# Editing a minibinder against a Caudoviricetes restriction endonuclease

The binder covers a largely helical surface on its target, a restriction endonuclease from unclassified Caudoviricetes. Aromatic and aliphatic side chains cluster at one end, and from there a strip of nonpolar residues runs along a helix, bordered by charged groups. All structures and binding changes described here are a computational model's predictions, not experimental observations.

Target sequence: MMEDFDELVDYALADYPVYLTIVTSKIDGKTNAEIHSLLLSQHNINYSHEYISSLWRNKIPRVIAAQAENEIVIRTYRKQGKRFKKCSRCGQIKPIHSNFFTKNKTSKDGFYSICKKCRAEIRKERKMNVGHTITSYQES

Starting binder, 67 residues: MSKKEKELRKFLVKEAKKAVKRIIKNKKESGDLTPAAKEELEEFIISQFSFAGDELKEKIKEELKKQ

Predicted structure:
């Protein structure tokens, strides 16, 4: 049970440090100009004011609500005896479900063997190799 | 609470309603929704979406009545 809004946000956005920066800054009363500067200095991300506002209104609330949805999927899969699998990178056992694994039509079970969290981490690691000074467009 | 916190809570209500509709629709299509199973699922949904306080809880209860 979540007792404090700040703790809720920290928990739900633990895997989304950029979004956490946006939320904490908005609640602290920072302008989009200040948030733009923080994202550039702390995360090396160049988001427009319009994109920051879009994330605030749509993506960020969706991610937070998705945490609750993910818990419901896990509980439902356990109760119904539906299939889980082990992520081949992190070893965590997760439902065979599109919230946790990317769909992959060439796989036997229809889902990629590495979970979405690990795929995002691998993608970040590859971008941090030689020549990783990237232009203004950002992945989130 | 701050103005921005109130904004975020409103956006969360909107997204939570979408998630509830999706969860219930998927369960109905699977054919696993006996009255007892429905009540238990609704308790899970309310429990997991109570993070935004009593207003969100009441909005979720209202949405569940429509389903």
């Amino acid at each position: 049970m979540m007792e404090d809004f700040d703790e809720l946000v920290d928990y739900a956005l633990a895997d989304y440090p950029v979004y956490l920066t946006i939320v904490t800054s908005k609640i602290d009363g920072k302008t989009n100009a200040e948030i733009h500067s923080l994202l550039l200095s702390q995360h090396n991300i160049n988001y427009s004011h319009e994109y920051i506002s879009s994330l605030w209104r749509n993506k960020i609330p969706r991610v937070i609500a998705a945490q609750a949805e993910n818990e419901i999927v896990i509980r439902t899969y356990r109760k119904q005896g539906k299939r889980f699998k082990k992520c081949s990178r992190c070893g965590q056992i997760k439902p065979i479900h599109s919230n946790f694994f990317t769909k992959n039509k060439t796989s036997k079970d229809g889902f990629y063997s590495i979970c979405k969290k690990c795929r995002a981490e691998i993608r970040k690691e590859r971008k941090m190799n030689v020549g990783h000074t990237i232009t203004s467009y950002q992945e989130s | 609470m701050s103005k921005k916190e109130k904004e975020l809570r409103k956006f969360l209500v909107k997204e939570a309603k979408k998630a509830v509709k999706r969860i219930i629709k998927n369960k109905k299509e699977s054919g696993d929704l006996t009255p007892a199973a429905k009540e238990e699922l609704e308790e899970f949904i309310i429990s997991q979406f109570s993070f935004a306080g009593d207003e969100l809880k009441e909005k979720i209860k209202e949405e569940l009545k429509k389903q």

The binder's first helix crosses target Phe5, Trp56 and Pro61, while its second helix and the following loop cover target Ala68 and Ile72. Each mutant is made from, and compared with, the incumbent, the best design so far.

## Lysine 4 to alanine, asparagine 26 to serine

In the binder's first helix, Lys4 rests against target Trp56 and the like-charged Lys26, while binder Asn26 has no lasting partner. The mutant scores far below the starting design. Ala4 keeps both neighbours, but binder Ile23 leaves target Ile72 and binder Glu40 leaves target Lys79. Relieving charge repulsion apparently does not suffice.

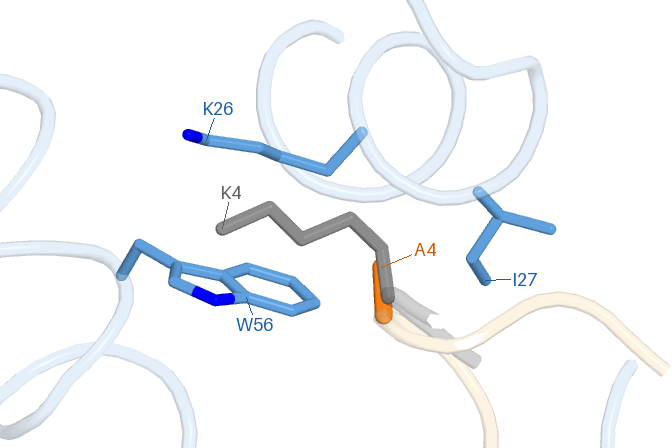
Lysine 4 (gray) to alanine (orange), with target Lys26, Ile27 and Trp56 (blue). Dashes in these pictures mark polar contacts in a single prediction; the description keeps to bonds found in a majority of the models.

## Glutamate 5 to lysine, serine 47 to asparagine, phenylalanine 51 to isoleucine

Binder Glu5 touches target Phe5, Ser47 grazes target Arg75, and the loop's Phe51 meets target Leu8. These edits are predicted to diminish binding sharply. The mutant cannot be placed reliably, so contacts offer no explanation.

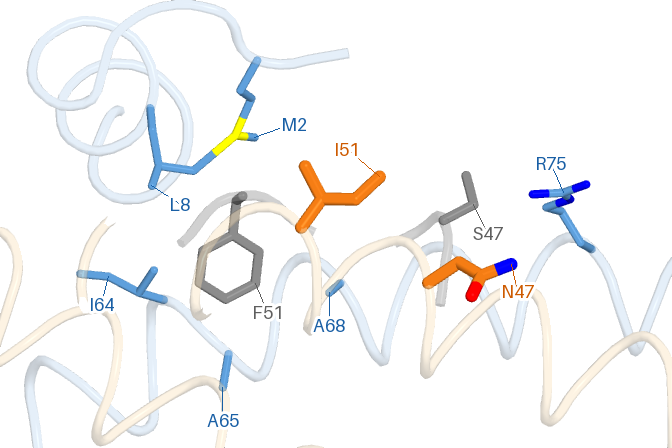
Phenylalanine 51 to isoleucine and serine 47 to asparagine, near target Leu8 and Arg75.

## Phenylalanine 11 to glycine, glutamate 40 to arginine, phenylalanine 51 to histidine

Binder Phe11 covers target Trp56, Arg57 and Pro61, Glu40 pairs with target Lys79, and Phe51 touches target Leu8. The result is a much poorer predicted binder, with no dependable binding geometry. Glycine removes a ring and tends to destabilize helices, a plausible cause, though the other edits may contribute.

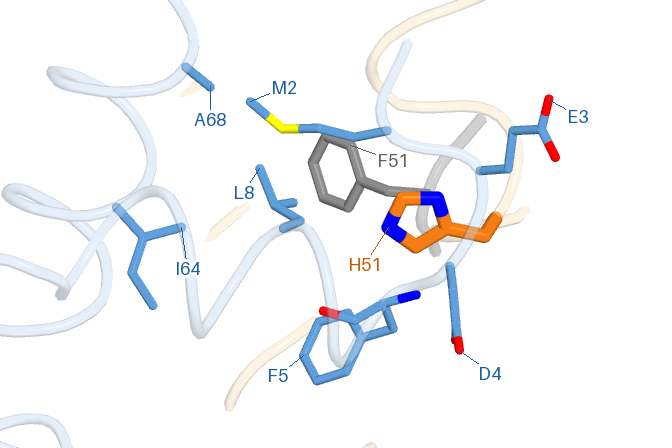
Phenylalanine 51 to histidine, near target Phe5 and Leu8.

## Phenylalanine 44 to asparagine, glutamine 48 to valine

On the binder's second helix, Phe44 leans on target Arg75, and Gln48 on target Ala68, Glu71 and Ile72. The modelled interface improves greatly, and both edits are carried forward.

Asn44 hydrogen-bonds to target Thr76 and Lys79, while Val48 sits against target Ala68, Ile72 and Arg75. The pair probably matches the surface more closely, with a compact hydrocarbon on the nonpolar strip and an amide among polar groups. The gain comes despite losing binder Glu40's salt bridge.

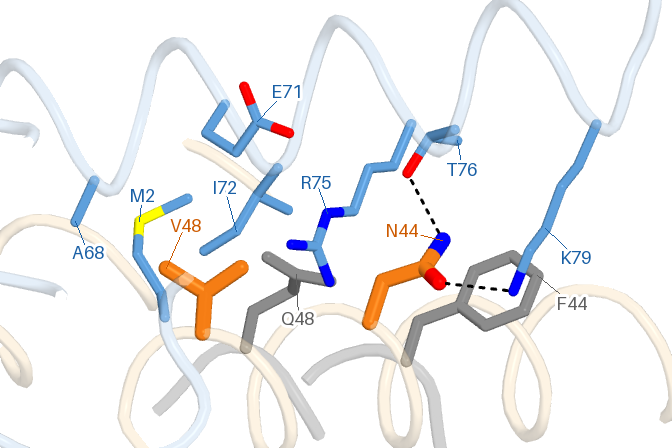
Glutamine 48 to valine and phenylalanine 44 to asparagine, near target Ile72, Arg75 and Thr76.

## Leucine 8 to tyrosine, isoleucine 45 to glutamine

Binder Leu8 nestles among target Phe5, Val23 and Trp56, and Ile45 touches target Ile72. This mutant scores far below the incumbent. Tyr8 additionally reaches target Pro61 and Ile64 and hydrogen-bonds to Trp56's backbone, but Gln45 disengages. Lost packing at position 45, or the cost of burying a hydroxyl, may outweigh those additions.

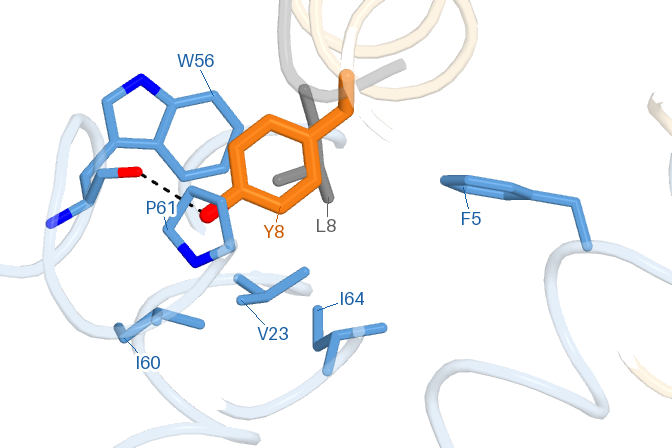
Leucine 8 to tyrosine, among target Phe5, Trp56 and Ile64.

## Glutamate 5 to tyrosine, leucine 8 to glutamine

Binder Glu5 lies on target Phe5 and Ile27, near the like-charged Asp6, and binder Leu8 occupies the nonpolar cluster. The modelled interface deteriorates badly. Tyr5 hydrogen-bonds to target Asp6, but Gln8 loses target Val23. An amide probably suits this oily site poorly.

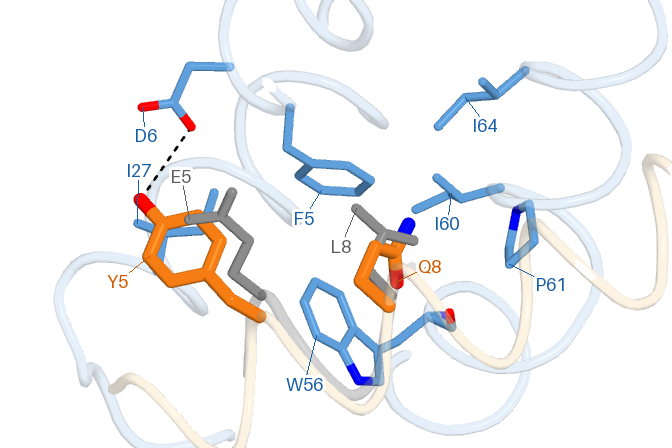
Leucine 8 to glutamine and glutamate 5 to tyrosine, near target Phe5, Asp6 and Trp56.

## Glutamate 15 to aspartate, arginine 22 to leucine, asparagine 26 to arginine

Along the binder's first helix, Glu15 touches target Pro61 and Arg62, Arg22 forms a salt bridge with target Glu69, and Asn26 brushes target His97 and Ser98. The combination is a poorer predicted binder. Arg26 takes over the bridge, and Asp15 bonds to target Arg62's backbone. However, binder residues 5, 12 and 19 lose packing, which the new polar links may not repay.

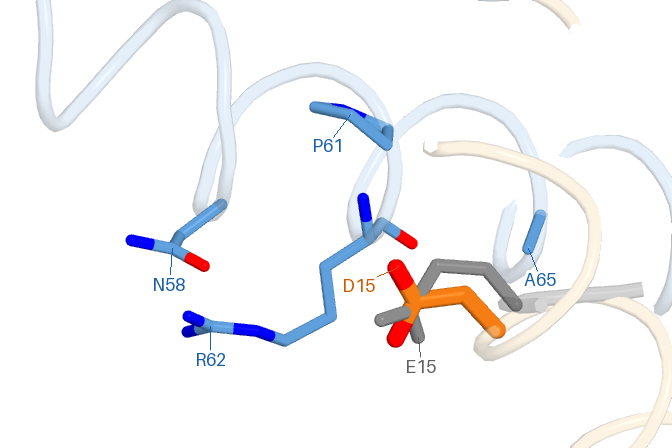
Glutamate 15 to aspartate, beside target Pro61 and Arg62.

## Lysine 4 to arginine, leucine 8 to phenylalanine, glutamate 40 to leucine

Binder Lys4 touches target Lys26 and Trp56, and Leu8 meets target Phe5, Val23 and Trp56. Binder Glu40 rests on target Lys79 and hydrogen-bonds to Gln80. Together the edits are predicted to boost binding, and this mutant becomes the incumbent.

Arg4 hydrogen-bonds to the target backbone at Lys26 and Lys30. Phe8 keeps leucine's partners and adds target Ile60, Pro61 and Ile64, probably filling the cluster without burying a polar group. Leu40 lies along target Thr76, Lys79 and Gln80. The individual contributions cannot be separated.

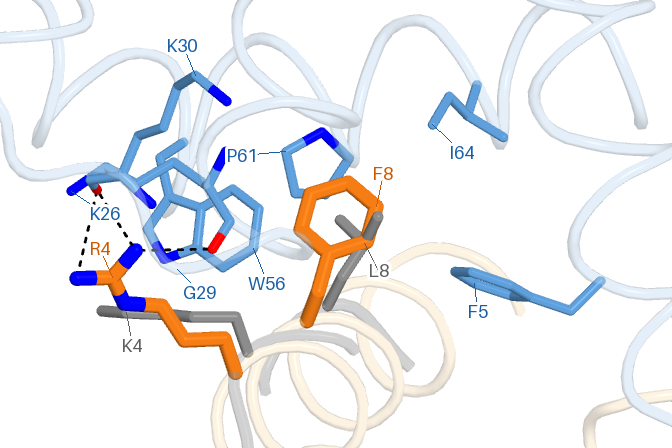
Leucine 8 to phenylalanine and lysine 4 to arginine, near target Lys26, Trp56 and Ile64.

## Serine 2 to proline, glutamate 7 to leucine

Binder Ser2 skims target Ile27, and Glu7 hydrogen-bonds to target Trp56. Predicted binding is essentially unchanged, and the incumbent stays. Pro2 remains peripheral and Leu7 finds no stable partner, suggesting that the hydrogen bond is dispensable.

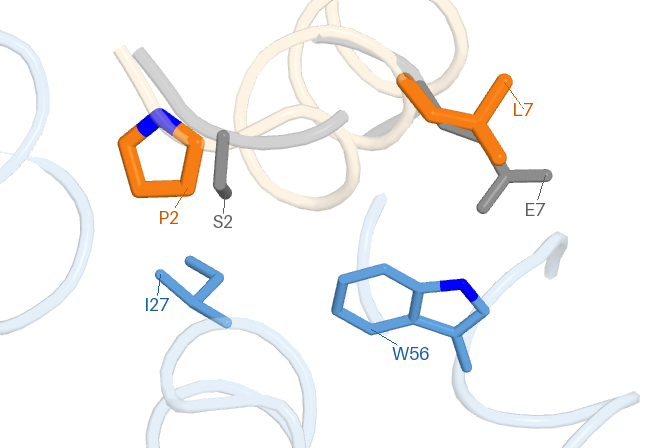
Serine 2 to proline and glutamate 7 to leucine, with target Ile27 and Trp56.

## Arginine 9 to leucine, isoleucine 23 to lysine

Binder Arg9 touches target Phe5, while Ile23 spans target Glu69 and Ile72. The mutant scores far below the incumbent. Leu9 retains its partner, but Lys23 trades packing for a salt bridge with target Glu69. The binder shifts, drawing Arg4 off target Lys30 and Trp56, perhaps because the new charge fits poorly beside the nonpolar strip.

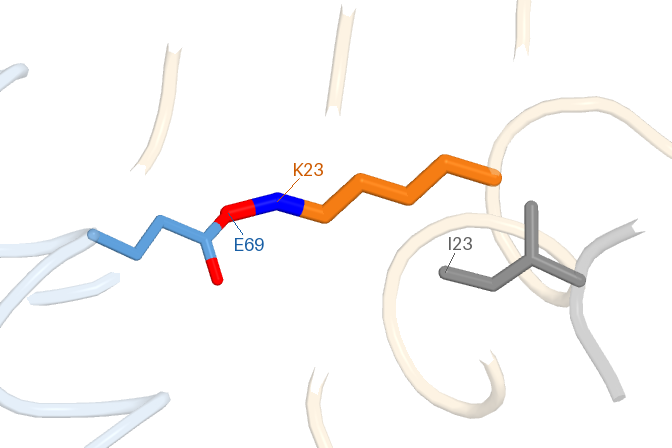
Isoleucine 23 to lysine, beside target Glu69.

## Glutamate 5 to isoleucine, glutamate 15 to aspartate

Binder Glu5 contacts target Phe5 and Ile27, and Glu15 contacts target Pro61 and Arg62. A large deterioration of the modelled interface follows. Both replacements keep those neighbours, and Asp15 again bonds to target Arg62's backbone. Yet binder Phe8 loses target Val23 and Leu12 loses target Phe5, so the cost may lie in disturbed packing nearby.

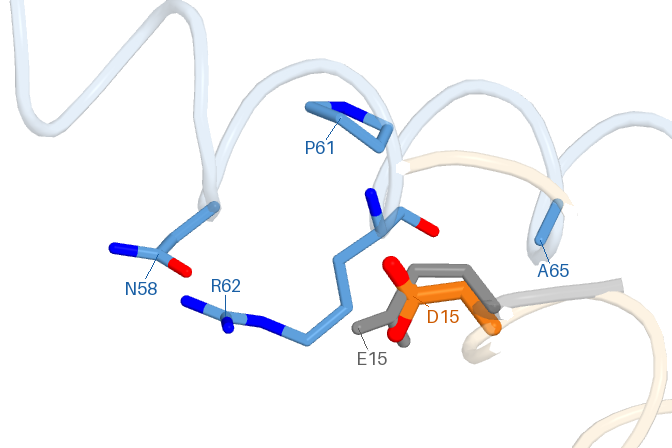
Glutamate 15 to aspartate, with target Pro61, Arg62 and Ala65.

## Phenylalanine 8 to tryptophan, phenylalanine 11 to tyrosine, alanine 19 to tyrosine

Binder Phe8 and Phe11 share target Trp56 and Pro61, and Ala19 abuts target Glu69. Enlarging all three is predicted to diminish binding severely. No trustworthy arrangement emerges, leaving overcrowding as a conjecture.

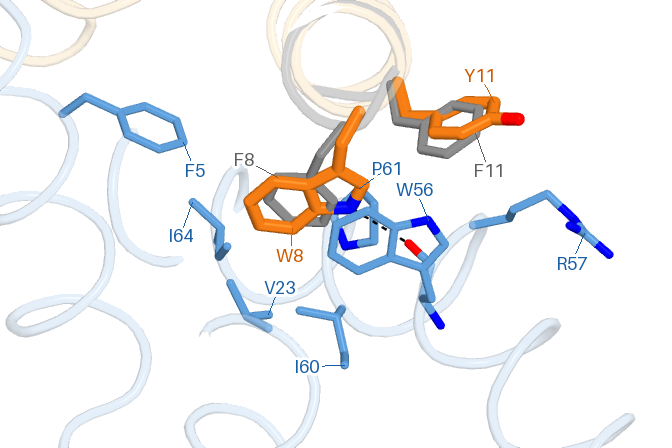
Phenylalanine 8 to tryptophan and phenylalanine 11 to tyrosine, around target Trp56 and Pro61.

## Phenylalanine 8 to methionine, leucine 12 to tyrosine, asparagine 44 to threonine

Binder Phe8 and Leu12 both press on target Phe5, Pro61 and Ile64, while Asn44 hydrogen-bonds to target Thr76. This is a far poorer predicted binder, and its placement is uncertain. Reshaping neighbouring side chains may spoil their joint fit to the cluster.

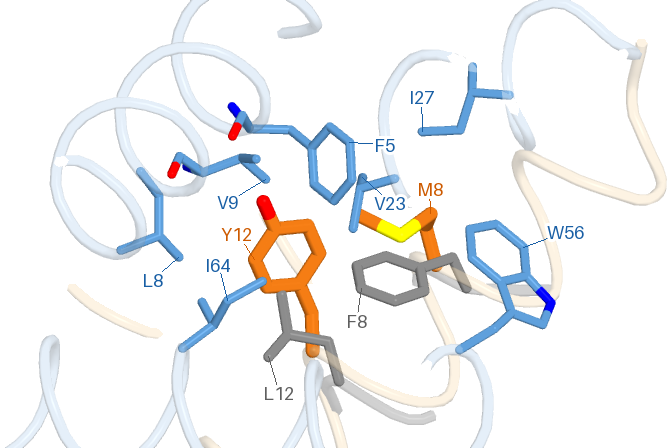
Phenylalanine 8 to methionine and leucine 12 to tyrosine, near target Phe5 and Ile64.

## Phenylalanine 11 to methionine, phenylalanine 49 to methionine

Binder Phe11 lies over target Trp56, Arg57 and Pro61, and the loop's Phe49 over target Leu8, Ala65, Ala68 and Ile72. The modelled interface deteriorates greatly. Met11 loses target Trp56, and Met49 retains only target Ala68. Flexible chains apparently cannot replace the breadth of the rings.

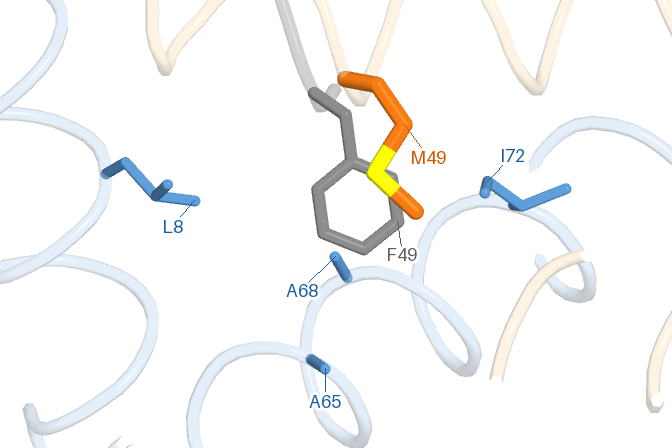
Phenylalanine 49 to methionine, among target Leu8, Ala65, Ala68 and Ile72.

## Asparagine 26 to histidine, aspartate 32 to glutamine, phenylalanine 49 to tyrosine

Binder Asn26 now hydrogen-bonds to target His97, Asp32 forms a salt bridge with target Lys82, and Phe49 covers the nonpolar strip. The mutant scores below the incumbent. His26 loses the hydrogen bond, Gln32 reduces the bridge to a hydrogen bond, and Tyr49 leaves target Ala65 and Ile72. Any of these losses could contribute.

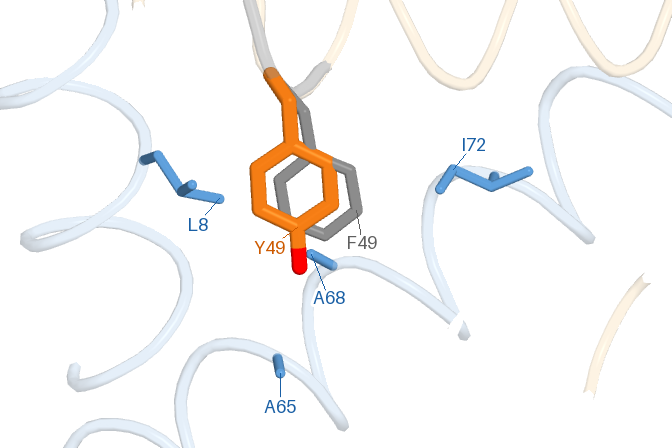
Phenylalanine 49 to tyrosine, among target Leu8, Ala65, Ala68 and Ile72.

## Phenylalanine 8 to leucine, phenylalanine 11 to tryptophan, phenylalanine 51 to leucine

Binder Phe8 and Phe11 adjoin target Trp56, while Phe51 touches target Phe5 and Leu8. Predicted binding diminishes steeply, with no well-defined complex. Because earlier designs accommodate leucine at position 8, the other edits, or the combination, are likelier causes of that uncertainty.

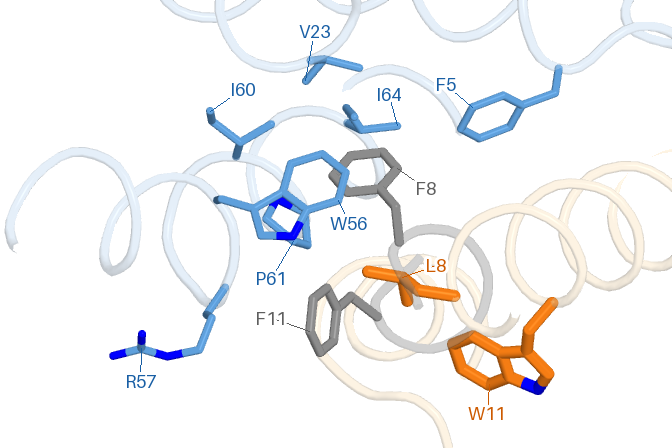
Phenylalanine 8 to leucine and phenylalanine 11 to tryptophan, near target Phe5, Trp56 and Pro61.

## The resulting design and the target's preferences

The best design combines lysine 4 to arginine, leucine 8 to phenylalanine, glutamate 40 to leucine, phenylalanine 44 to asparagine and glutamine 48 to valine. It is a far better predicted binder than the start, with a confidently modelled interface.

Final sequence: MSKREKEFRKFLVKEAKKAVKRIIKNKKESGDLTPAAKELLEENIISVFSFAGDELKEKIKEELKKQ

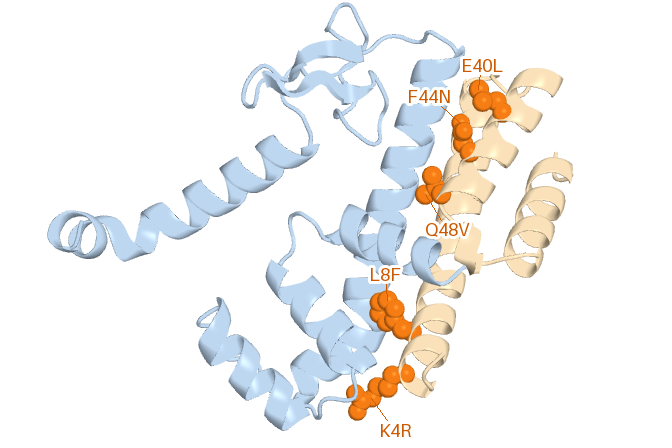
The final complex, with the target pale blue, the binder pale orange and the changed side chains as orange spheres.

The predictions favor close nonpolar packing in two areas. Binder Phe8, Phe11 and Leu12 cover the cluster around target Phe5, Trp56 and Pro61, with binder Phe51 alongside. Binder Ile23, Ile45, Val48 and Phe49 surround target Ile72. At the margins, the favored design has an arginine at position 4 that reaches the target backbone, a leucine at 40 and a small hydrogen-bonding amide at 44.

Because the edits come in groups, warnings about single positions are tentative. The predictions disfavor mutants with polar groups at binder positions 8, 23 or 45, replacements for phenylalanine at 11, 49 or 51, or changes to the glutamates at 5 and 15. Above all, they favor keeping the nonpolar fit over gaining a hydrogen bond or salt bridge at its expense.